# Antibody recognition of a Fusobacterium DUF721 protein

The site on this DUF721 domain-containing protein from Fusobacterium is chemically mixed. Methionine, leucine and tyrosine lie among amides and lysines on a largely helical surface, so a binder must cover nonpolar patches while leaving polar groups either paired or in water.

Target sequence: MKIQVHKLFDIVQEEFQKSAPMQEIFLKSHWENIVGKYSKYSEILWFREGKLCIKVYNSMALQHMYMNKNKILVKIQEYAKKKAIIIEDVKYLLEGKYE

Starting antibody Fv: VH: QVQLVQSGAEVKKPGASVKVSCKASGYTFEDAFMHWVRQAPGQGLEWVGWILPDDGTTFYAQKFRGRVTMTRDTSISTAYMELSRLRSDDTAVYYCARLSNLDFPLALDYWGRGTLVTVSS VL: QAVLTQPPSVSGAPGQRVTISCTGSSSDIGDGDDVHWYQQLPGTAPKLLIYGDNKRPSGVPDRFSGSKSGTSASLAITGLQAEDEADYYCQSNSLDNDPQVFGGGTQLTVL

Predicted complex (target, then binder):
Amino acid sequence: MKIQVHKLFDIVQEEFQKSAPMQEIFLKSHWENIVGKYSKYSEILWFREGKLCIKVYNSMALQHMYMNKNKILVKIQEYAKKKAIIIEDVKYLLEGKYE
Amino acid sequence: QVQLVQSGAEVKKPGASVKVSCKASGYTFEDAFMHWVRQAPGQGLEWVGWILPDDGTTFYAQKFRGRVTMTRDTSISTAYMELSRLRSDDTAVYYCARLSNLDFPLALDYWGRGTLVTVSS
Amino acid sequence: QAVLTQPPSVSGAPGQRVTISCTGSSSDIGDGDDVHWYQQLPGTAPKLLIYGDNKRPSGVPDRFSGSKSGTSASLAITGLQAEDEADYYCQSNSLDNDPQVFGGGTQLTVL
């Protein structure tokens, strides 16, 4: 009996896609690779239902990241594709706006 | 083609409020941060804060927190800055200025002509 | 509060070279922080002159140039002309310093 590696890979990918906490952890673990220098000024808060929420620690970093959001989205999607994660939108939140 | 058209000069008494408008054209208003910068007579430029028209998020310089409110109306591509409890040292020209595009260092690339606000008794 | 220090005034004769300095702390101007320059002609709004330390927007003559070294930035104007008589402001994008600031401004007089 021959088991096709492709079918096993497809099954594992489907289980990973259904695990939102695992998808979130994967994106968090690659955050520095995705945003480079902005990783010092930001973090992923959560990922759910195709929406990624990013907390940004200060005003200047928010302006840089927001104005580059399409390039950042492309980088995020490059990593998400490796695990068949669907990213539909990215939201940026400024830390300190609780004030 | 980008234009920022500001409201006319205002004269106010101490303790009053003023609301300055800035109508944008020539670009997608929602996509760019709008900054407010003031300049007292004979003085340098002083940053007041910014608004992101897309979602209305604001950030104010510490000096103005509690007295300034920035809003926008995306249906008419207009940003507003309201300054309350006016004092004589709030007399200045108030500029709106657009933060530049997505790919490079963020600079204020287009400015309104300014709105003179005079606070006198 | 962040402080960007510029000389209050500089002067030069037509055709000469002048420089305007902009000095800050490492948290205001550093290796990764971009410096912008604005020209304000008398009675007008500021205009972007130099961005990203040394880049010129379209329409700005190449006799205007910018540079940065350490915590100091410099605007150079060569072939000085009477129309360059204006106030010049630096601004820094500091990722580590959370209010944006302008330098105090430099009044350029053309003799």
């Amino acid at each position: 009996m021959k088991i096709q590696v492709h079918k096993l890979f497809d099954i594992v990918q489907e289980e990973f896609q259904k695990s939102a906490p695992m998808q979130e952890i994967f994106l968090k673990s690659h955050w520095e690779n995705i945003v480079g220098k902005y990783s010092k000024y930001s973090e992923i808060l959560w990922f759910r239902e195709g929406k990624l929420c990013i907390k940004v620690y200060n005003s200047m970093a928010l302006q840089h990241m927001y104005m580059n959001k399409n390039k950042i989205l492309v980088k995020i999607q490059e990593y998400a594709k490796k695990k068949a994660i669907i990213i539909e939108d990215v939201k940026y939140l400024l830390e300190g706006k609780y004030e | 083609q980008v234009q920022l058209v500001q409201s006319g000069a205002e004269v106010k008494k101490p303790g009053a409020s003023v609301k300055v408008s800035c109508k944008a054209s020539g670009y997608t208003f929602e996509d760019a941060f709008m900054h407010w910068v003031r300049q007292a007579p004979g003085q340098g430029l002083e940053w007041v804060g910014w608004i992101l028209p897309d979602d209305g998020t604001t950030f104010y310089a510490q000096k103005f927190r509690g007295r300034v409110t920035m809003t926008r109306d995306t249906s008419i591509s207009t940003a507003y800055m309201e300054l309350s409890r006016l004092r004589s040292d709030d007399t200045a020209v108030y500029y709106c200025a657009r933060l530049s595009n997505l790919d490079f260092p963020l600079a204020l690339d287009y400015w309104g002509r300014g709105t003179l606000v005079t606070v006198s008794s | 509060q962040a402080v960007l220090t510029q000389p209050p005034s500089v002067s030069g004769a037509p055709g000469q070279r002048v420089t305007i300095s902009c000095t800050g702390s490492s948290s205001d101007i550093g290796d990764g922080d971009d410096v912008h320059w604005y020209q304000q002609l008398p009675g007008t709004a500021p205009k972007l002159l130099i961005y990203g330390d040394n880049k010129r927007p379209s329409g700005v003559p190449d006799r205007f140039s910018g540079s940065k070294s350490g915590t100091s930035a410099s605007l150079a104007i060569t072939g000085l002309q009477a129309e360059d008589e204006a106030d010049y402001y630096c601004q820094s994008n500091s990722l580590d310093n959370d209010p944006q600031v302008f330098g105090g401004g430099t009044q350029l007089t053309v003799l």

All structures and changes in binding described here are computed, and none is measured. Antibody residues are marked HC (heavy chain) or LC (light chain), and unmarked residues are the target's. Numbering is sequential along each chain.

## Heavy-chain contacts around Q63

Round 1 makes the substitutions HC W50Q, HC D54I and LC D98T. HC W50 covers S59, L62, Q63 and L94 and hydrogen-bonds to S59. HC D54 hydrogen-bonds to Y66, while LC D98 meets N58 and bonds to the S59 backbone. The variant is predicted to bind much more weakly, and the start remains the current lead. No reliable pose emerges. Losing the broad indole ring is a plausible cause, though either aspartate could also matter.

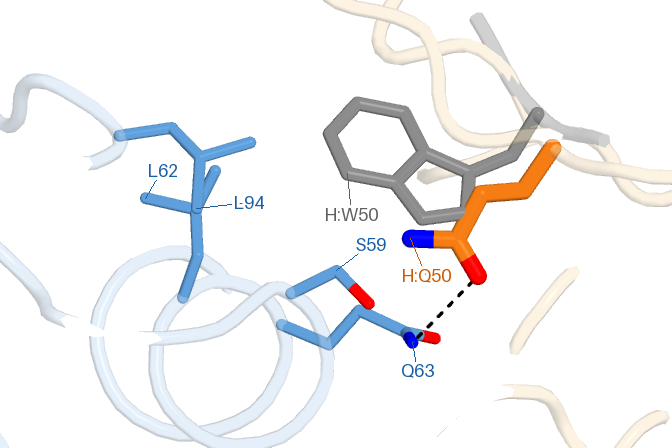
HC W50Q beside S59, L62, Q63 and L94, with the old side chain gray, the new one orange and target residues blue. Dashes in these pictures mark polar contacts in a single prediction; some don't hold up in repeat predictions, and the text doesn't count them.

Round 2 alters CDR-H3 with HC L99F, HC N101D and HC L102I. HC L99 rests against Q63 and HC L102 against M67, which HC N101 only grazes. Predicted affinity is far lower. The complex cannot be placed with confidence, leaving open whether altered shape or added charge is responsible.

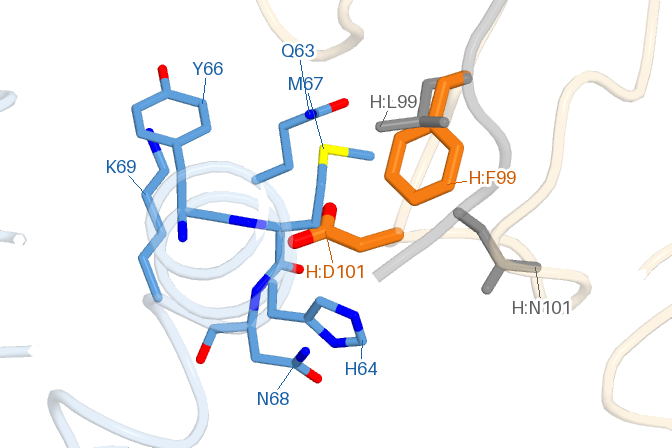
HC L99F and HC N101D, overlaid on the earlier pose, with Q63, H64 and M67.

Round 3 pairs HC F33W with HC W50R. HC F33 lies across Q63, Y66 and M67, adjoining the patch under HC W50. The pair is expected to reduce affinity sharply, and the pose is uncertain. A larger ring may crowd the helix, and arginine may put charge where an aromatic face fits better.

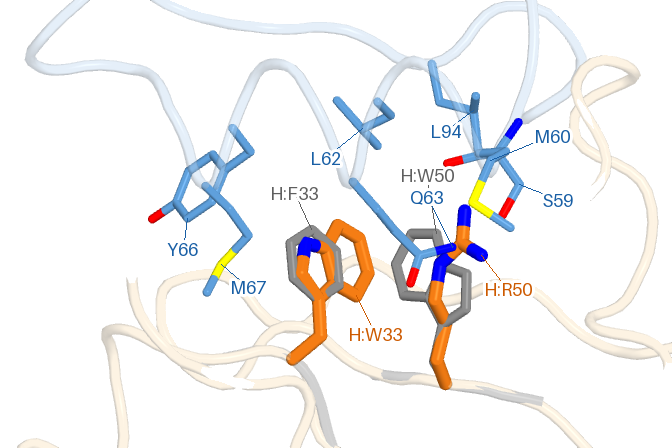
HC W50R and HC F33W, overlaid on the earlier pose, with S59, Q63, Y66 and M67.

## CDR-H2 and the surface from Y66 to L94

Round 4 introduces HC D54E and HC D55Y. HC D54 hydrogen-bonds to Y66, whereas HC D55 has no lasting contact. This design is predicted to bind more tightly and becomes the current lead. HC Y55 settles against Y66, HC E54 only brushes it, and HC F33 now reaches L62. The added aromatic contact probably outweighs the lost hydrogen bond, although the substitutions are not tested separately.

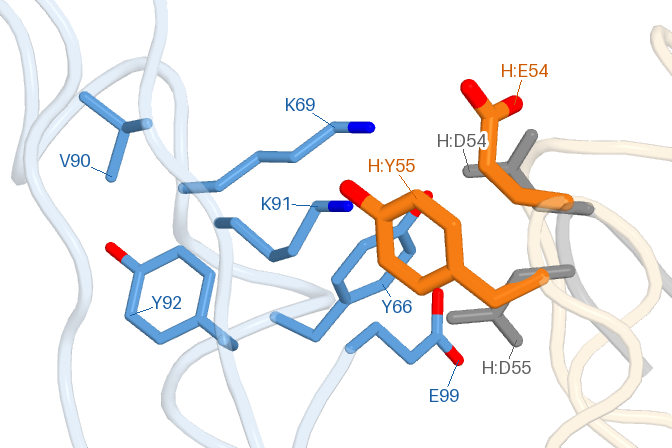
HC D55Y and HC D54E with Y66, K69, K91 and Y92.

Round 5 tries HC L52K and HC F59Q, replacing a leucine against Y66 and a phenylalanine against S59 and L94. Predicted affinity is much lower than the current lead's. No dependable structure results, but both substitutions make nonpolar contacts polar, and such groups are costly to remove from water.

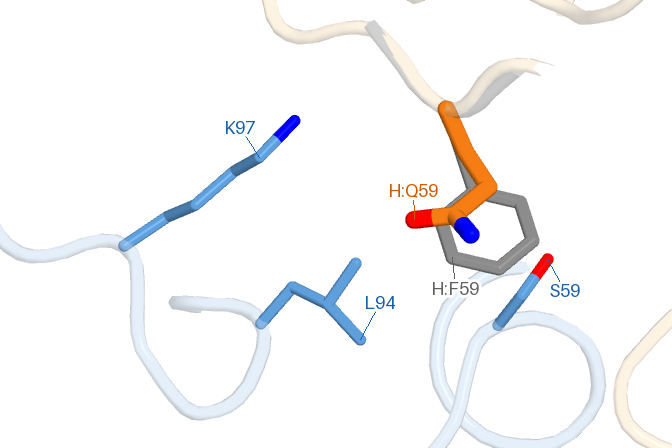
HC F59Q, overlaid on the earlier pose, with S59, L94 and K97.

## The H64 side of the helix

Round 6 combines HC D31L, HC F59S and HC L106Y. HC D31 skims Y66, M67 and K69, HC F59 covers S59 and L94, and HC L106 sits against Q63, H64 and M67. The combination is expected to reduce affinity. HC S59 hydrogen-bonds to the target's S59 and HC Y106 to N68, but these positions give up L94 and Q63 respectively, and HC F33 loses L62. The new bonds apparently do not repay the lost packing.

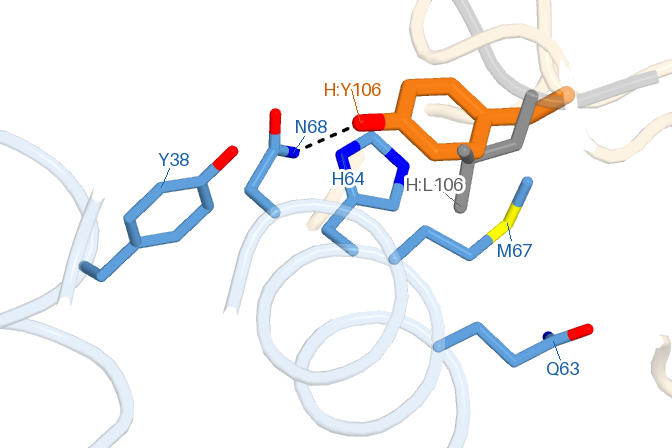
HC L106Y with Q63, H64, M67 and N68.

Round 7 makes HC D31M, at the same peripheral position, and LC L95F. In the current lead, LC L95 contacts K37, Y38, Y41, M60, A61 and H64, and its backbone bonds to N58. The variant is predicted to bind more weakly. LC F95 keeps those contacts and HC M31 stays marginal, so little explains the result beyond HC F33 again losing L62.

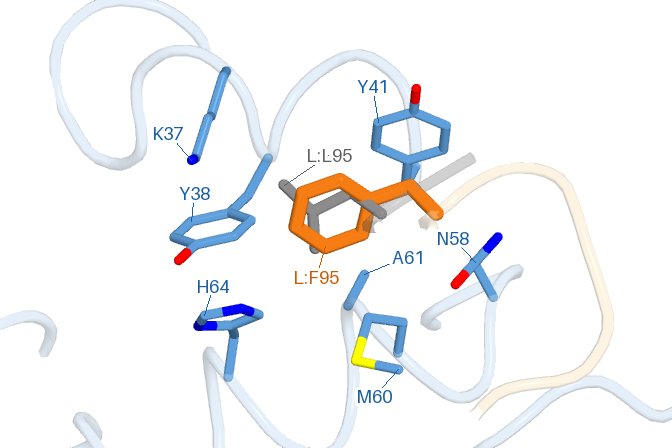
LC L95F among K37, Y38, Y41, M60 and H64.

## CDR-H1 and CDR-H2 along Q63 and Y66

Round 8 brings together HC H35F, HC E54D and HC Y55R. HC H35 hydrogen-bonds to Q63, HC E54 grazes Y66, and HC Y55 lies against that tyrosine. Predicted affinity is far lower, with no trustworthy pose. Phenylalanine cannot supply histidine's hydrogen bond, and arginine would bring positive charge near target lysines. Either could contribute.

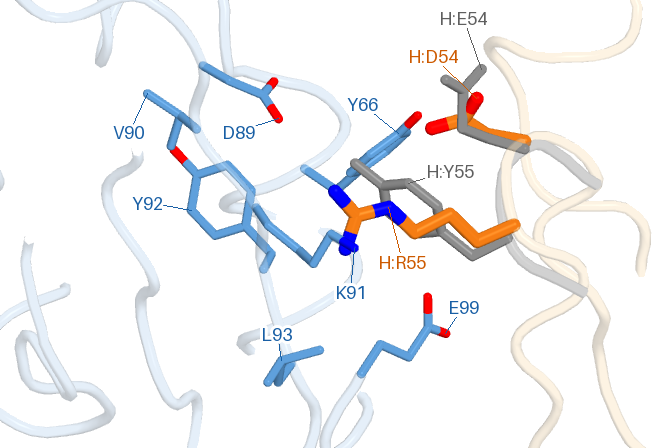
HC Y55R and HC E54D, overlaid on the earlier pose, with Y66, K91 and Y92.

Round 9 tests HC E30K, HC L52Y and LC S94W. HC L52 presses against Y66, while HC E30 and LC S94 lightly touch Y66 and M60 respectively. The design is predicted to bind much more weakly. Its placement is unresolved, so crowding by the larger rings and an unfavorable charge reversal remain conjectures.

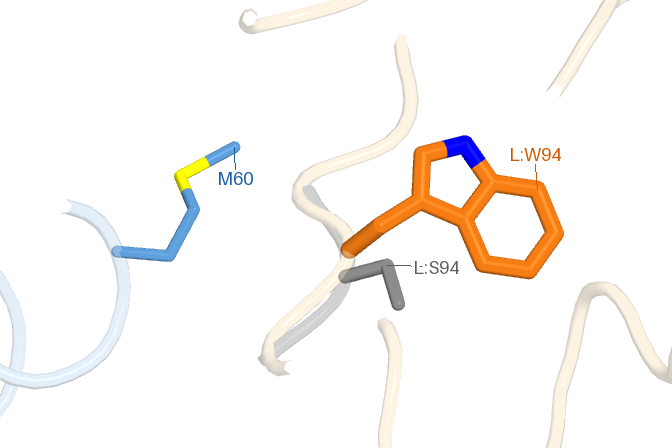
LC S94W with M60.

## CDR-L3 at M60 and the heavy-chain loops along the helix

Round 10 installs serines through HC A32S and LC N93S. HC A32 just reaches M67, and LC N93 rests on M60. The pair is expected to enhance affinity and is carried forward. HC S32 stays in light contact with M67, LC S93 skims M60 and H64, and HC E54 now leans on Y66. Small side chains may let the loops settle, but the direct contacts offer no clear explanation.

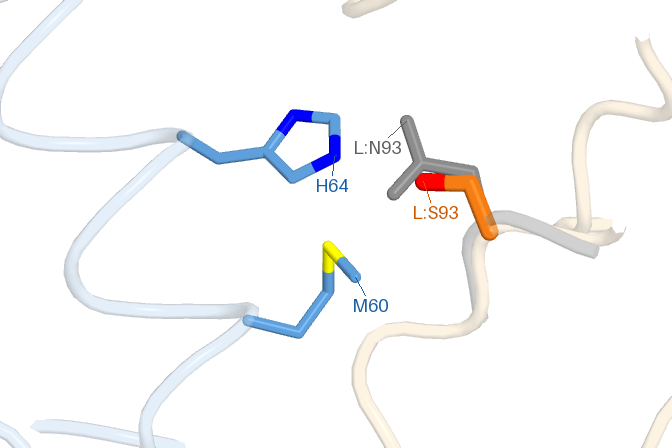
LC N93S with M60 and H64.

Round 11 applies LC S93V and LC L95N, replacing that serine near M60 and H64 and the leucine whose contacts span K37 to H64. Predicted affinity is lower. Both new residues meet M60, but the leucine's other contacts vanish. Hydrogen bonds go too, from LC D96 to Y41, LC D98 to the S59 backbone and HC N101 to the M67 backbone. Together these losses seem to outweigh a new HC D103 salt bridge to K71 and contact between HC L99 and M67.

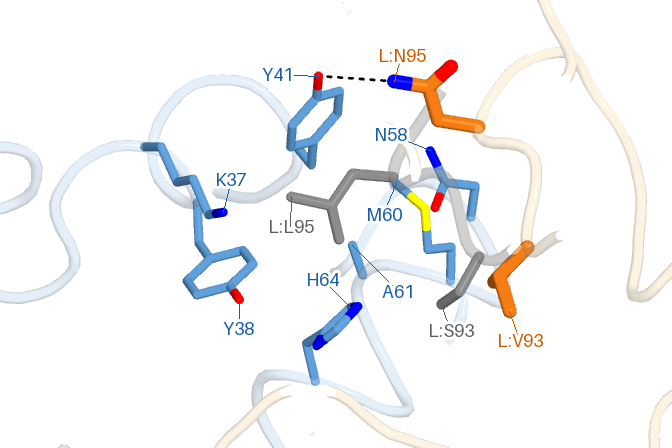
LC L95N and LC S93V with Y41, N58, M60 and H64.

Round 12 makes HC S32L and LC S94L, where the serines graze M67 and M60 respectively. The variant is predicted to bind far more weakly. HC L32 gains firmer contact with M67 while LC L94 remains marginal. However, HC F33 loses L62, HC E54 loses its packing with Y66, and HC N101 loses its bond to M67. The extra bulk may displace neighboring residues.

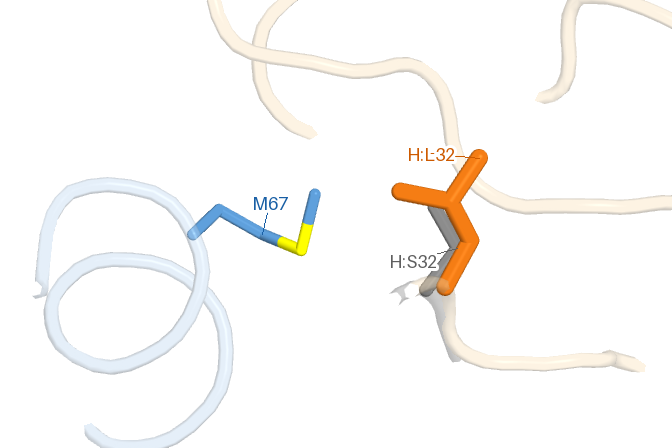
HC S32L beside M67.

Round 13 couples HC F104Y with LC L95Q. HC F104 touches Y38, part of the patch that LC L95 also covers. These substitutions are expected to reduce affinity. HC Y104 hydrogen-bonds to K37 and engages H64, while LC Q95 retains only M60. The K71 salt bridge and some contact with M60 and M67 appear, but LC Q100 leaves M60, and LC D96 and HC N101 lose their hydrogen bonds. The exchange is too mixed to assign a cause.

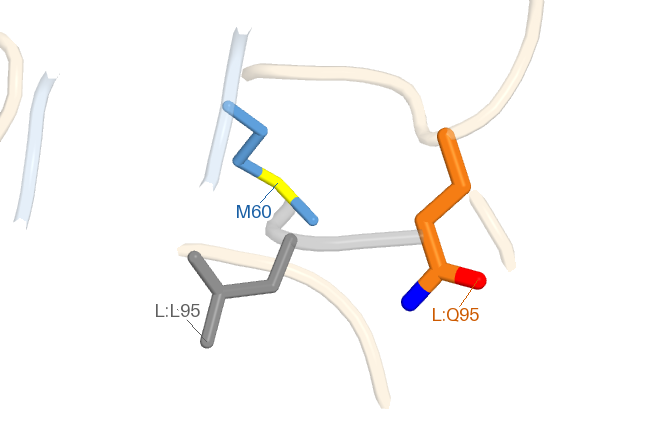
LC L95Q with M60, the old binder overlaid on the new pose.

Round 14 comprises HC F59I, HC L99F and LC N97M. HC F59 covers S59 and L94, HC L99 meets Q63, and LC N97 brushes M60. Predicted affinity is lower. The replacements keep those contacts, and HC I59 and LC D98 reach Y98. Yet HC W50 loses L94, HC F33 loses L62 and HC E54 loses its packing with Y66, suggesting a less snug heavy chain. Because a pose survives here, HC L99F alone probably does not explain round 2.

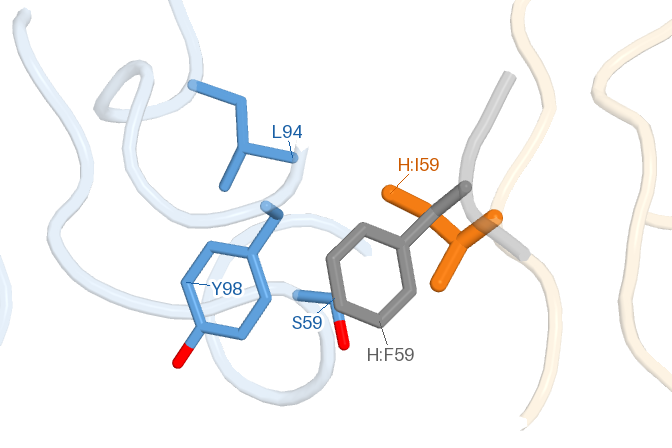
HC F59I with S59, L94 and Y98.

Round 15 makes HC E30T, LC L95E and LC P99A. HC E30 bonds to Y66 through its backbone, LC L95 holds its broad patch, and LC P99 has no persistent contact. The design is predicted to bind more tightly and becomes the current lead. HC T30 keeps the backbone bond, and neither new light-chain residue steadily touches the target. HC Y55 gains Y92, HC L99 gains M67 and HC D103 pairs with K71, while HC E54, HC N101 and LC D96 lose hydrogen bonds. The antibody may shift toward its heavy chain. Rounds 11 and 13 show part of this shift without benefit, so removing the leucine is not sufficient explanation.

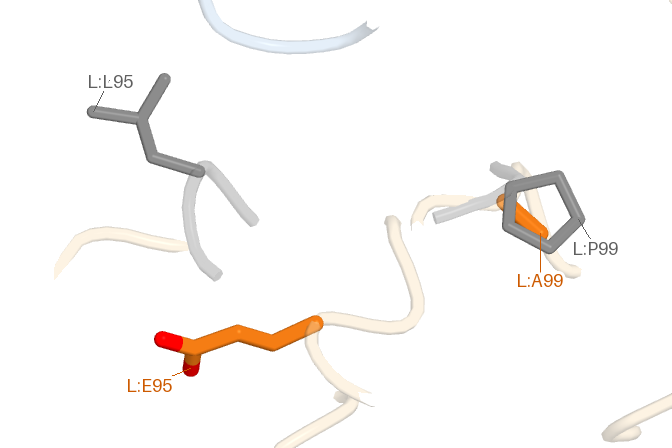
LC L95E and LC P99A, the old binder overlaid on the new pose, with no target residue near enough to draw.

## The Y92 strand and the S59 end of the helix

Round 16 introduces HC E54I and HC Y55M. Both original residues lie against Y66, and HC Y55 also covers K91 and Y92. Predicted affinity is much lower. HC I54 merely grazes Y66 and HC M55 grazes Y92. HC T30 and HC W50 lose their hydrogen bonds, although LC D98 gains one to S59. A flexible methionine plausibly spans helix and strand less well than a tyrosine ring, though the isoleucine may share responsibility.

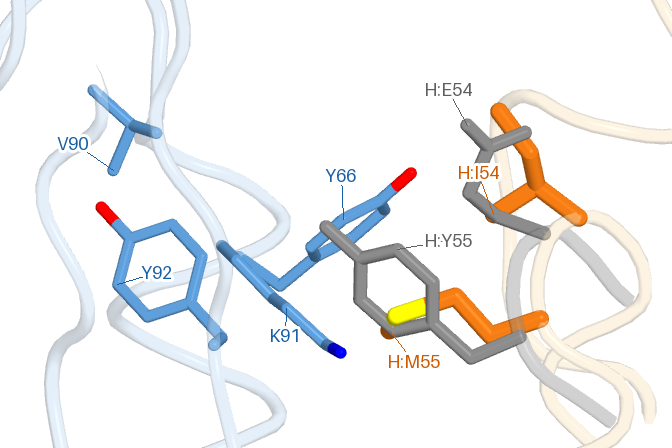
HC Y55M and HC E54I with Y66, V90, K91 and Y92.

Round 17 combines HC D31E, HC T57M and LC D98V. HC D31 skims Y66, M67 and K69, and HC T57 skims L94. LC D98 sits against N58 and S59 and hydrogen-bonds to the backbone of S59 and M60. The set is expected to reduce affinity greatly. All the new side chains make only faint contact. HC Y55 loses K91 and Y92 and HC W50 loses its packing with S59, although HC E54 gains bonds to Y66 and K69. Valine's side chain cannot accept hydrogen bonds, a likely contributor.

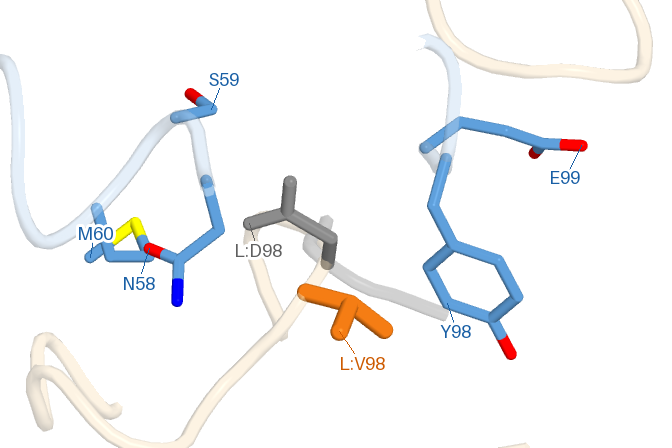
LC D98V with N58, S59 and M60.

## The whole interface

The best design comes from round 15 and is predicted to bind much more tightly than the start. It carries HC E30T, HC A32S, HC D54E, HC D55Y, LC N93S, LC L95E and LC P99A.

Final sequence: VH: QVQLVQSGAEVKKPGASVKVSCKASGYTFTDSFMHWVRQAPGQGLEWVGWILPEYGTTFYAQKFRGRVTMTRDTSISTAYMELSRLRSDDTAVYYCARLSNLDFPLALDYWGRGTLVTVSS VL: QAVLTQPPSVSGAPGQRVTISCTGSSSDIGDGDDVHWYQQLPGTAPKLLIYGDNKRPSGVPDRFSGSKSGTSASLAITGLQAEDEADYYCQSSSEDNDAQVFGGGTQLTVL

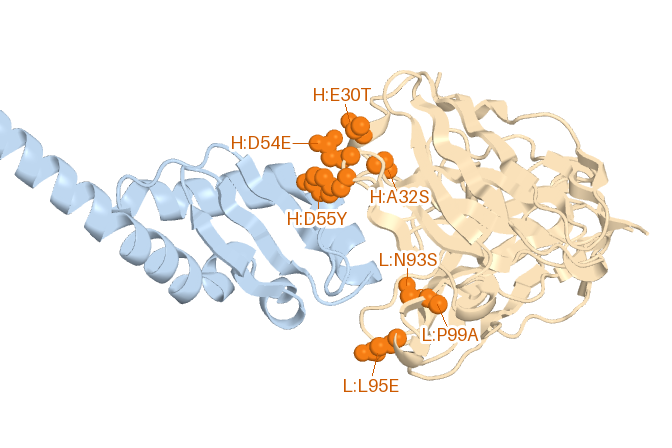
The final complex, with the target pale blue, the binder pale orange and side chains that differ from the start as orange spheres.

The predictions favor aromatic and aliphatic cover along the helix from S59 to M67, supplied by HC F33, HC W50 and HC F59 with HC L52, HC L99 and HC L106. A tyrosine at HC 55 extends that cover from Y66 onto K91 and Y92. Polar groups need specific partners: HC H35 for Q63, the HC T30 backbone for Y66, HC D103 for K71, and the LC D98 carboxylate for the backbone of S59 and M60. Small serines suit HC 32 and LC 93, beside the target's methionines, whereas the broad contact made by LC L95 is dispensable in the best design.

The predictions disfavor polar or charged replacements at HC 50, HC 52 and HC 59, extra bulk at HC 32, and loss of HC H35, HC Y55 or LC D98. Because every round changes several residues, these preferences are inferred from combinations. Across them, a new local contact is generally not expected to enhance affinity when it loosens the heavy chain's existing fit around L62, Q63 and Y66.